Designing a minibinder against the 16S rRNA methyltransferase RsmD

The target is 16S rRNA (guanine(966)-N(2))-methyltransferase RsmD from Desulfobacteraceae: MRIIAGSLKRRSIKAPSGTDTRPTSDRLRESLFSILGSDRVQGARVLDLFAGTGALGMEALSRGALSAVFVEQHPQALKVLYYNIENLGLEDRSRIIKWNIRKDLRCLRNEAPFDLIFMDPPYGRGLTAITLEHLKKSGLLTSASCIICEHTAEDPLPPEKEGFIREDLRVYGKTLLARLSFLSDKEESH

The starting design is a 63-residue minibinder: MKRYKIEMTEKQFEEIKKELGDIKYVSVSTPEGEVIVYIAVNEKQAKKVRKKLSKKGLKLLEE

All structures and effects described here are predictions from a structural model, and none has been verified by measurement.

1. R3I replaces Arg3, on the binder's first strand, which lies against the target's Tyr83 and forms a salt bridge with its Glu86. The predicted interaction loses a great deal of strength against the starting design, which remains the running best. The variant has no reliable placement on the target. Isoleucine is short and uncharged, so the likely cost is the charge pairing with Glu86.

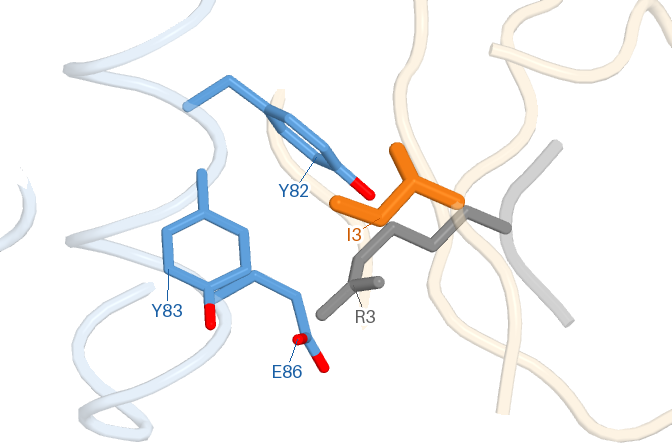
R3I beside the target's Tyr82, Tyr83 and Glu86, with the old side chain in gray, the new one in orange and target residues in blue. These views use one predicted model apiece and draw its polar contacts as dashes; the description keeps to bonds found in a majority of the models.

2. S27D alters the binder's second strand, where Ser27 makes a backbone hydrogen bond with the target's Ile96. The predicted effect on binding is unfavorable, and the replacement is dropped. No dependable binding mode emerges. Aspartate is a poor strand former and may unsettle the backbone pairing here.

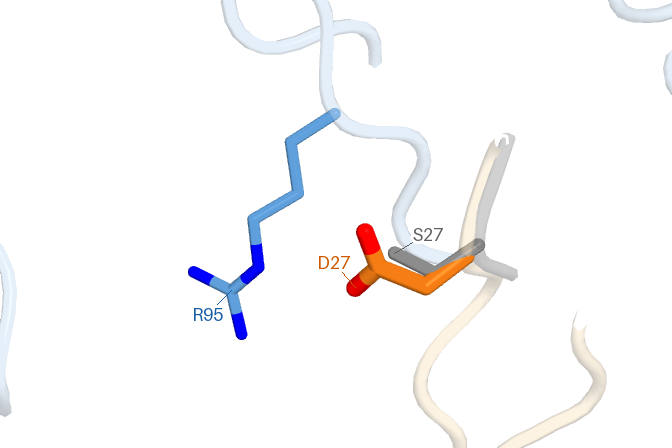
S27D with the target's Arg95.

3. A40K lengthens Ala40, on the binder's third strand, which touches the target's Glu86. Modelled binding improves, and this variant becomes the running best. Lys40 keeps the contact, and the binder's Arg3 now also packs against Glu86. Lysine makes no salt bridge in the model, but a second positive charge near this acidic side chain is plausibly helpful.

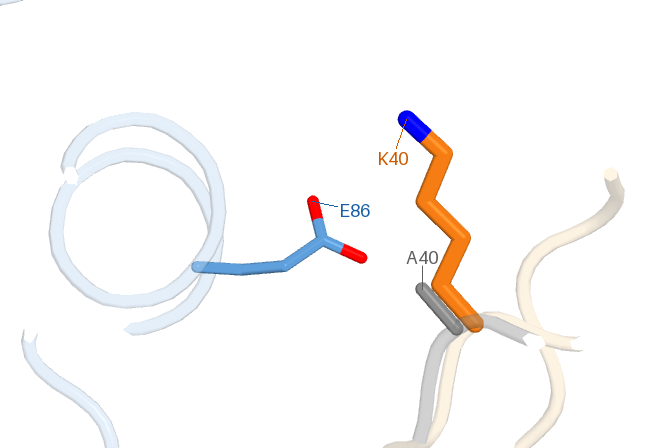
A40K with the target's Glu86.

4. V28I/S29E/E63D changes two second-strand residues and the binder's C-terminus. Val28 rests on the target's Ile96, Ser29 makes backbone hydrogen bonds with Ile96 and Lys98, and Glu63 both packs against Tyr82 and hydrogen bonds to it. Predicted binding strength is higher than for the running best, so all three are carried forward. Ile28 now reaches the target's Leu78 as well. Glu29 keeps the backbone bonds, touches Ile97 and adds a salt bridge to Arg95, while Asp63 retains only its hydrogen bond. Fuller hydrophobic packing and the new charge pair could both contribute, but their shares cannot be separated.

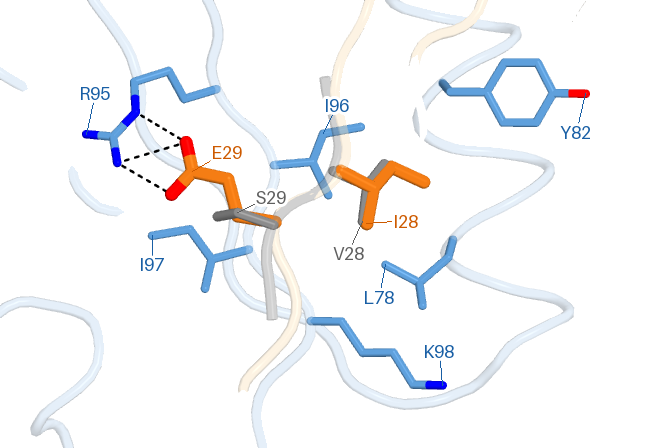
S29E and V28I with the target's Leu78, Tyr82, Arg95, Ile96, Ile97 and Lys98.

5. I28W puts an indole in place of the binder's Ile28, which sits against the target's Leu78 and Ile96. Computed binding falls sharply, and isoleucine stays. The model cannot dock the variant with confidence. Tryptophan is probably too bulky to fit here while the two backbones stay paired.

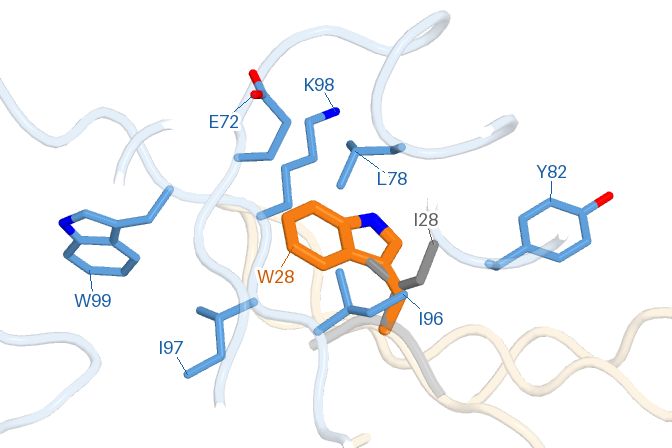
I28W laid onto the earlier design's pose, with target residues including Leu78, Tyr82 and Ile96.

6. Y25D/I28V/Y38F involves the binder's Tyr25, a loop residue that only grazes the target's Glu91, Ile28 against Leu78 and Ile96, and third-strand Tyr38 against Tyr82. The predicted interaction is far weaker than that of the running best, and the set is discarded. There is no trustworthy complex to inspect. Valine was tolerated at 28 in the starting design, which casts some suspicion on an acid near Glu91 or the missing hydroxyl at 38, though neither is tested alone.

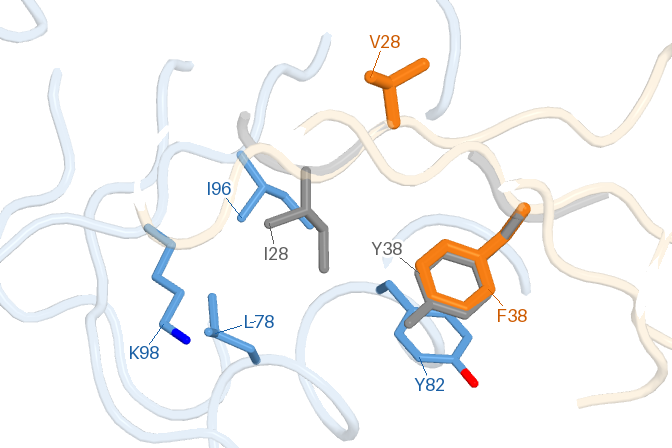
I28V and Y38F laid onto the earlier design's pose, with the target's Leu78, Tyr82, Ile96 and Lys98.

7. K24Y/E29F/D63V replaces three charged binder residues. Lys24, in a loop, touches the target's Glu91 and forms a salt bridge with Asp92, Glu29 pairs with Arg95 along the strand junction, and Asp63 hydrogen bonds to Tyr82. The computed effect is strongly unfavorable, and none is kept. The variant finds no settled position on the target. Losing two salt bridges and a hydrogen bond together may be more than added hydrophobic surface can repay.

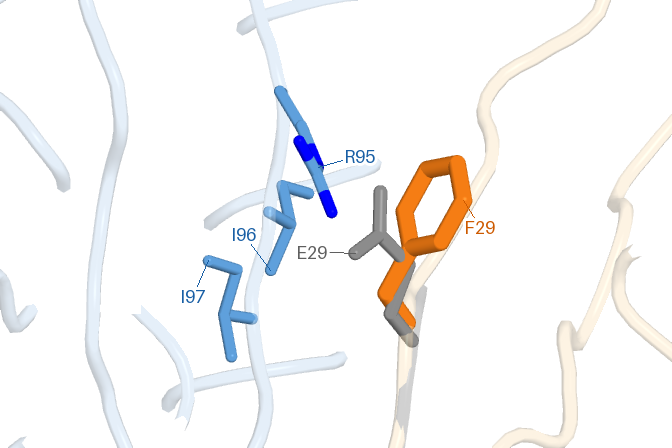
E29F with the target's Arg95, Ile96 and Ile97.

8. V26L/E29D/P31T runs along the binder's second strand and into the next loop. Val26 nestles among the target's Tyr82, Ile85, Glu86 and Ile96, Glu29 pairs with Arg95 and the target backbone, and Pro31 lies on Trp99. Modelled binding drops steeply, leaving the running best unchanged. With no credible docking, the cause is open. Leucine might crowd its site, aspartate might weaken the strand, and threonine gives up proline's rigidity.

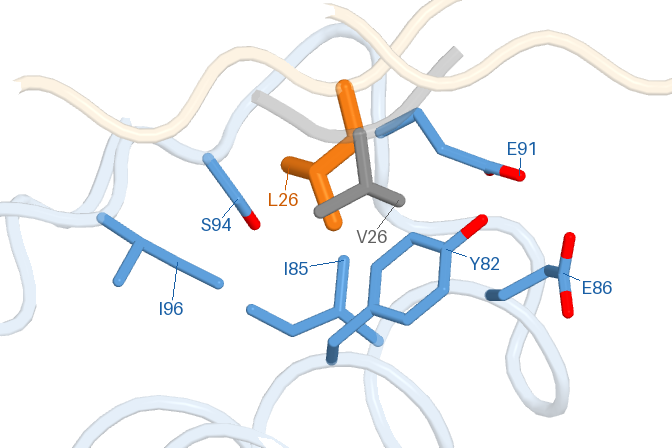
V26L among target residues including Tyr82, Ile85, Glu86 and Ile96.

9. Y38D exchanges the binder's Tyr38, which packs against the target's Tyr82, for a small acid. Predicted binding strength is much lower than for the running best, so tyrosine remains. The model gives no firm arrangement of the two chains. Aspartate probably cannot cover Tyr82 as an aromatic ring does, and it may also destabilize the binder's sheet.

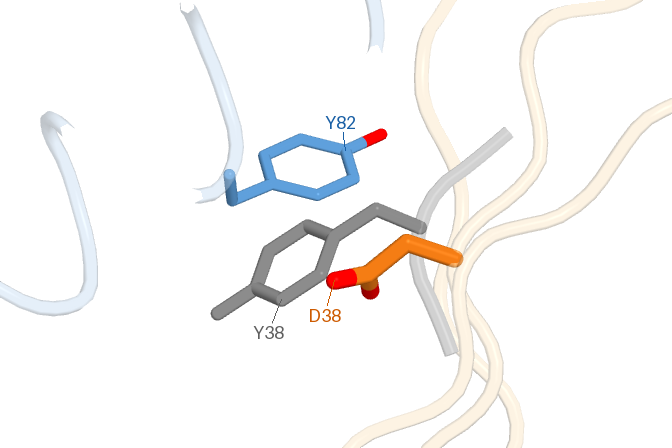
Y38D with the target's Tyr82.

10. P31R changes the binder's loop proline, which rests on the target's Trp99. The result is a large predicted loss of binding, and the replacement is rejected. The variant's placement is uncertain. A compact ring against an indole is a favorable pairing, whereas arginine likely loosens the loop and brings positive charge toward the target's Lys98.

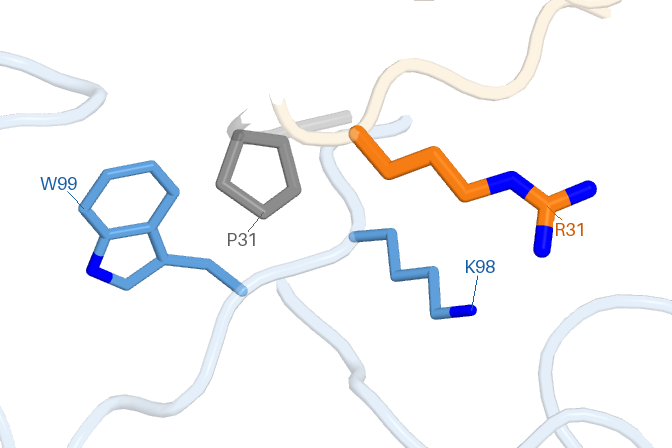
P31R laid onto the earlier design's pose, with the target's Lys98 and Trp99.

11. K40Q removes the charge from the binder's Lys40, which lies against the target's Glu86. The modelled interaction loses strength against the running best, and lysine is retained. Gln40 still touches Glu86, and the binder's Ile28 even picks up a contact with Tyr82. Since both alanine and glutamine fare worse than lysine, charge seems to matter more here than contact alone.

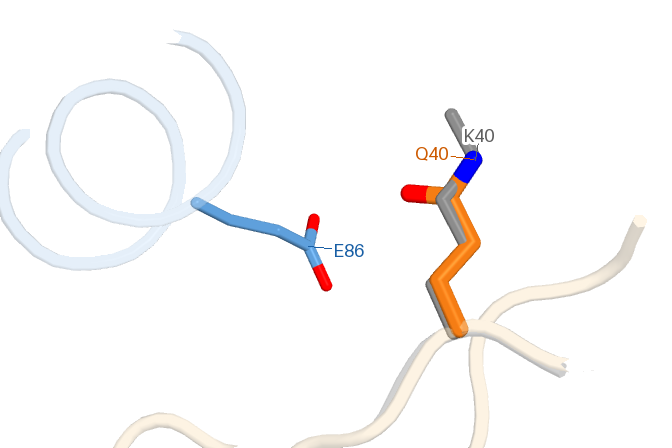
K40Q with the target's Glu86.

12. T30D acts at the end of the binder's second strand, where Thr30 touches the target's Lys98. The predicted effect on binding is favorable, and this variant becomes the running best. Asp30 keeps the contact and adds a salt bridge to Lys98. In the following loop, Pro31 gains the target's Ile97 and Cys107 and Glu32 gains Trp99, although Glu29 slips off Ile97. The charge pair probably helps seat this loop more closely.

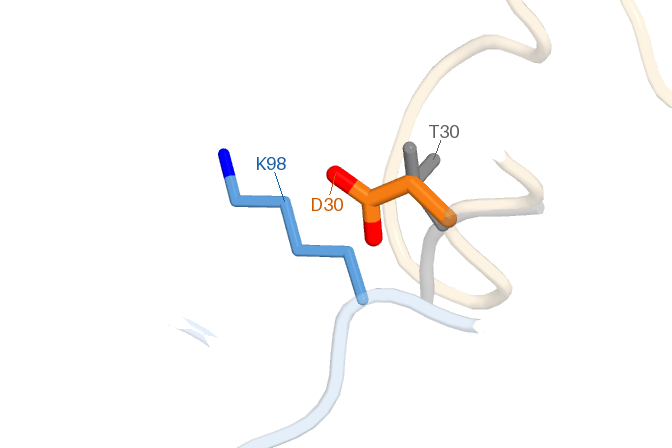
T30D with the target's Lys98.

13. I28L substitutes an isomer for the binder's Ile28, which now contacts the target's Leu78, Tyr82 and Ile96. Computed binding weakens, so isoleucine is kept. Leu28 holds Leu78 and Ile96 but loses Tyr82. The volume is the same, which points to shape: a beta-branched side chain probably suits both the strand and this hydrophobic patch better.

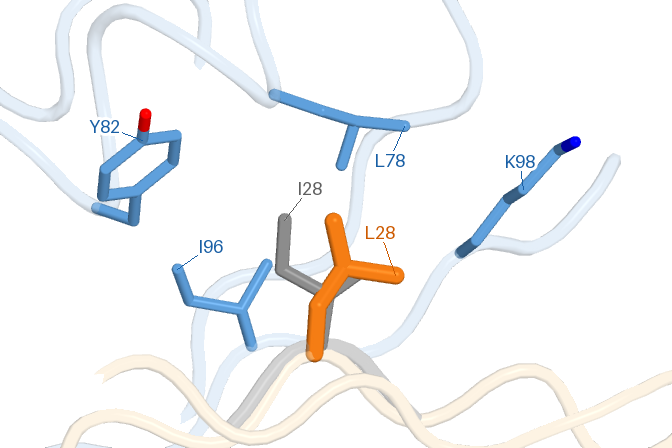
I28L with the target's Leu78, Tyr82, Ile96 and Lys98.

14. V26A trims the binder's Val26, which in the running best contacts the target's Tyr82, Ile85, Glu86 and Glu91. Predicted binding strength is lower, and valine stays. Ala26 only brushes Tyr82, Ile85 and Glu91, and no longer reaches Glu86. Removing two methyl groups likely leaves the site underfilled.

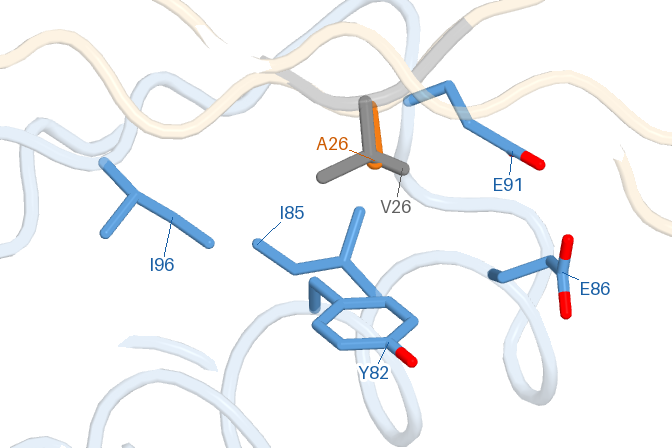
V26A with the target's Tyr82, Ile85, Glu86, Glu91 and Ile96.

15. V26L, this time alone, enlarges the same binder residue among the target's Tyr82, Ile85, Glu86 and Glu91. The model predicts a large decrease in binding, and the running best stands. Leu26 reaches Ile96 and the binder's Arg3 gains a hydrogen bond to Tyr82, but both Leu26 and Lys40 are out of contact with Glu86. The larger side chain seems to shift the binder against the target's helix. Taken with alanine, this suggests a site closely matched to valine.

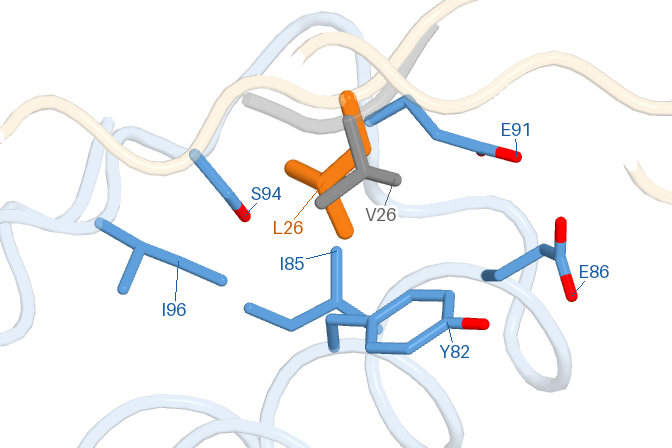
V26L with target residues including Tyr82, Ile85, Glu86, Glu91 and Ile96.

16. D30P replaces the binder's Asp30, which touches the target's Lys98 and forms a salt bridge with it. The predicted interaction is much weaker than that of the running best, and aspartate is retained. No convincing complex forms in the model. Threonine managed without the salt bridge, so proline probably does further harm by constraining the backbone next to the strand pairing.

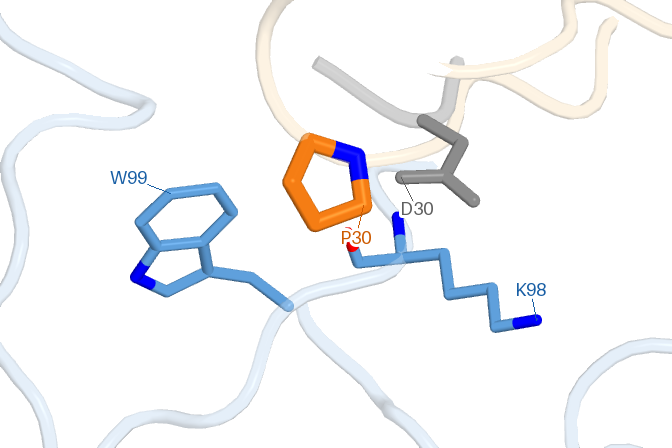
D30P laid onto the earlier design's pose, with the target's Lys98 and Trp99.

17. E29Q/D30R/Y38K alters the binder's Glu29 and Asp30, salt-bridged to the target's Arg95 and Lys98 respectively, along with Tyr38 against Tyr82. The computed effect is strongly unfavorable, and the set is not adopted. Gln29 keeps the backbone bonds and touches Ile97 but loses the salt bridge, Arg30 puts a like charge beside Lys98, and Lys38 still contacts Tyr82. Elsewhere, Val26 loses Glu86, Ile28 loses Leu78 and Pro31 loses Ile97. Spoiled charge complementarity is a likely cause, though no single replacement can be blamed.

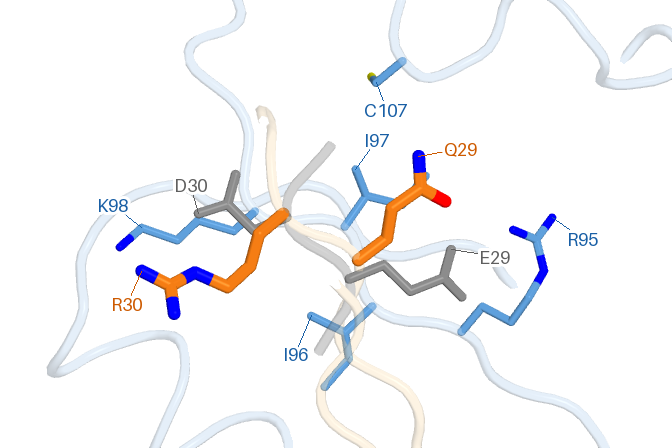
E29Q and D30R with the target's Arg95, Ile96, Ile97, Lys98 and Cys107.

The best design overall is variant 12, which carries V28I/S29E/T30D/A40K/E63D and is predicted to bind far better than the start, with a confidently modelled interface: MKRYKIEMTEKQFEEIKKELGDIKYVSIEDPEGEVIVYIKVNEKQAKKVRKKLSKKGLKLLED

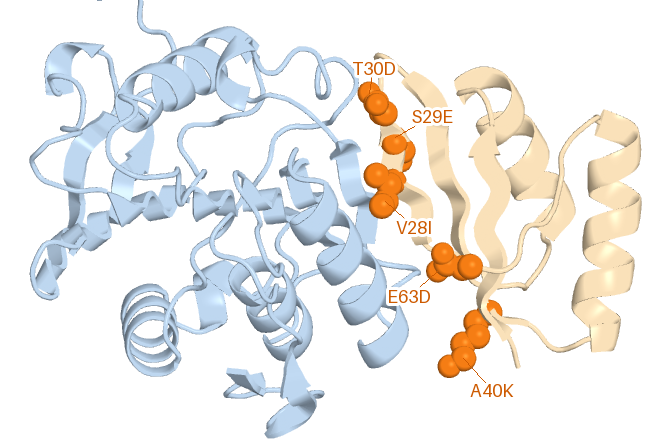
The final complex, with the target in pale blue, the binder in pale orange and the side chains that differ from the start as orange spheres.

The predictions favor a binder that pairs a strand with the target's backbone at Ile96 and Lys98 and fits compact, beta-branched side chains beside it. Valine suits binder position 26, against the target's Tyr82 and Ile85, and isoleucine suits 28, against Leu78, Tyr82 and Ile96. The binder's Tyr38 and Asp63 also engage Tyr82, while Pro31 lies on Trp99.

Around this core, the model prefers complementary charges. The binder's Arg3 and Lys40 face the target's Glu86, and its Glu29 and Asp30 pair with Arg95 and Lys98. Its Glu32, never varied, pairs with Lys103 and Arg106. The predictions argue against alanine or leucine at 26, leucine or tryptophan at 28, aspartate at 27 or 38, and proline at 30. They also disfavor removing the positive charges near Glu86 or bringing new ones toward Lys98.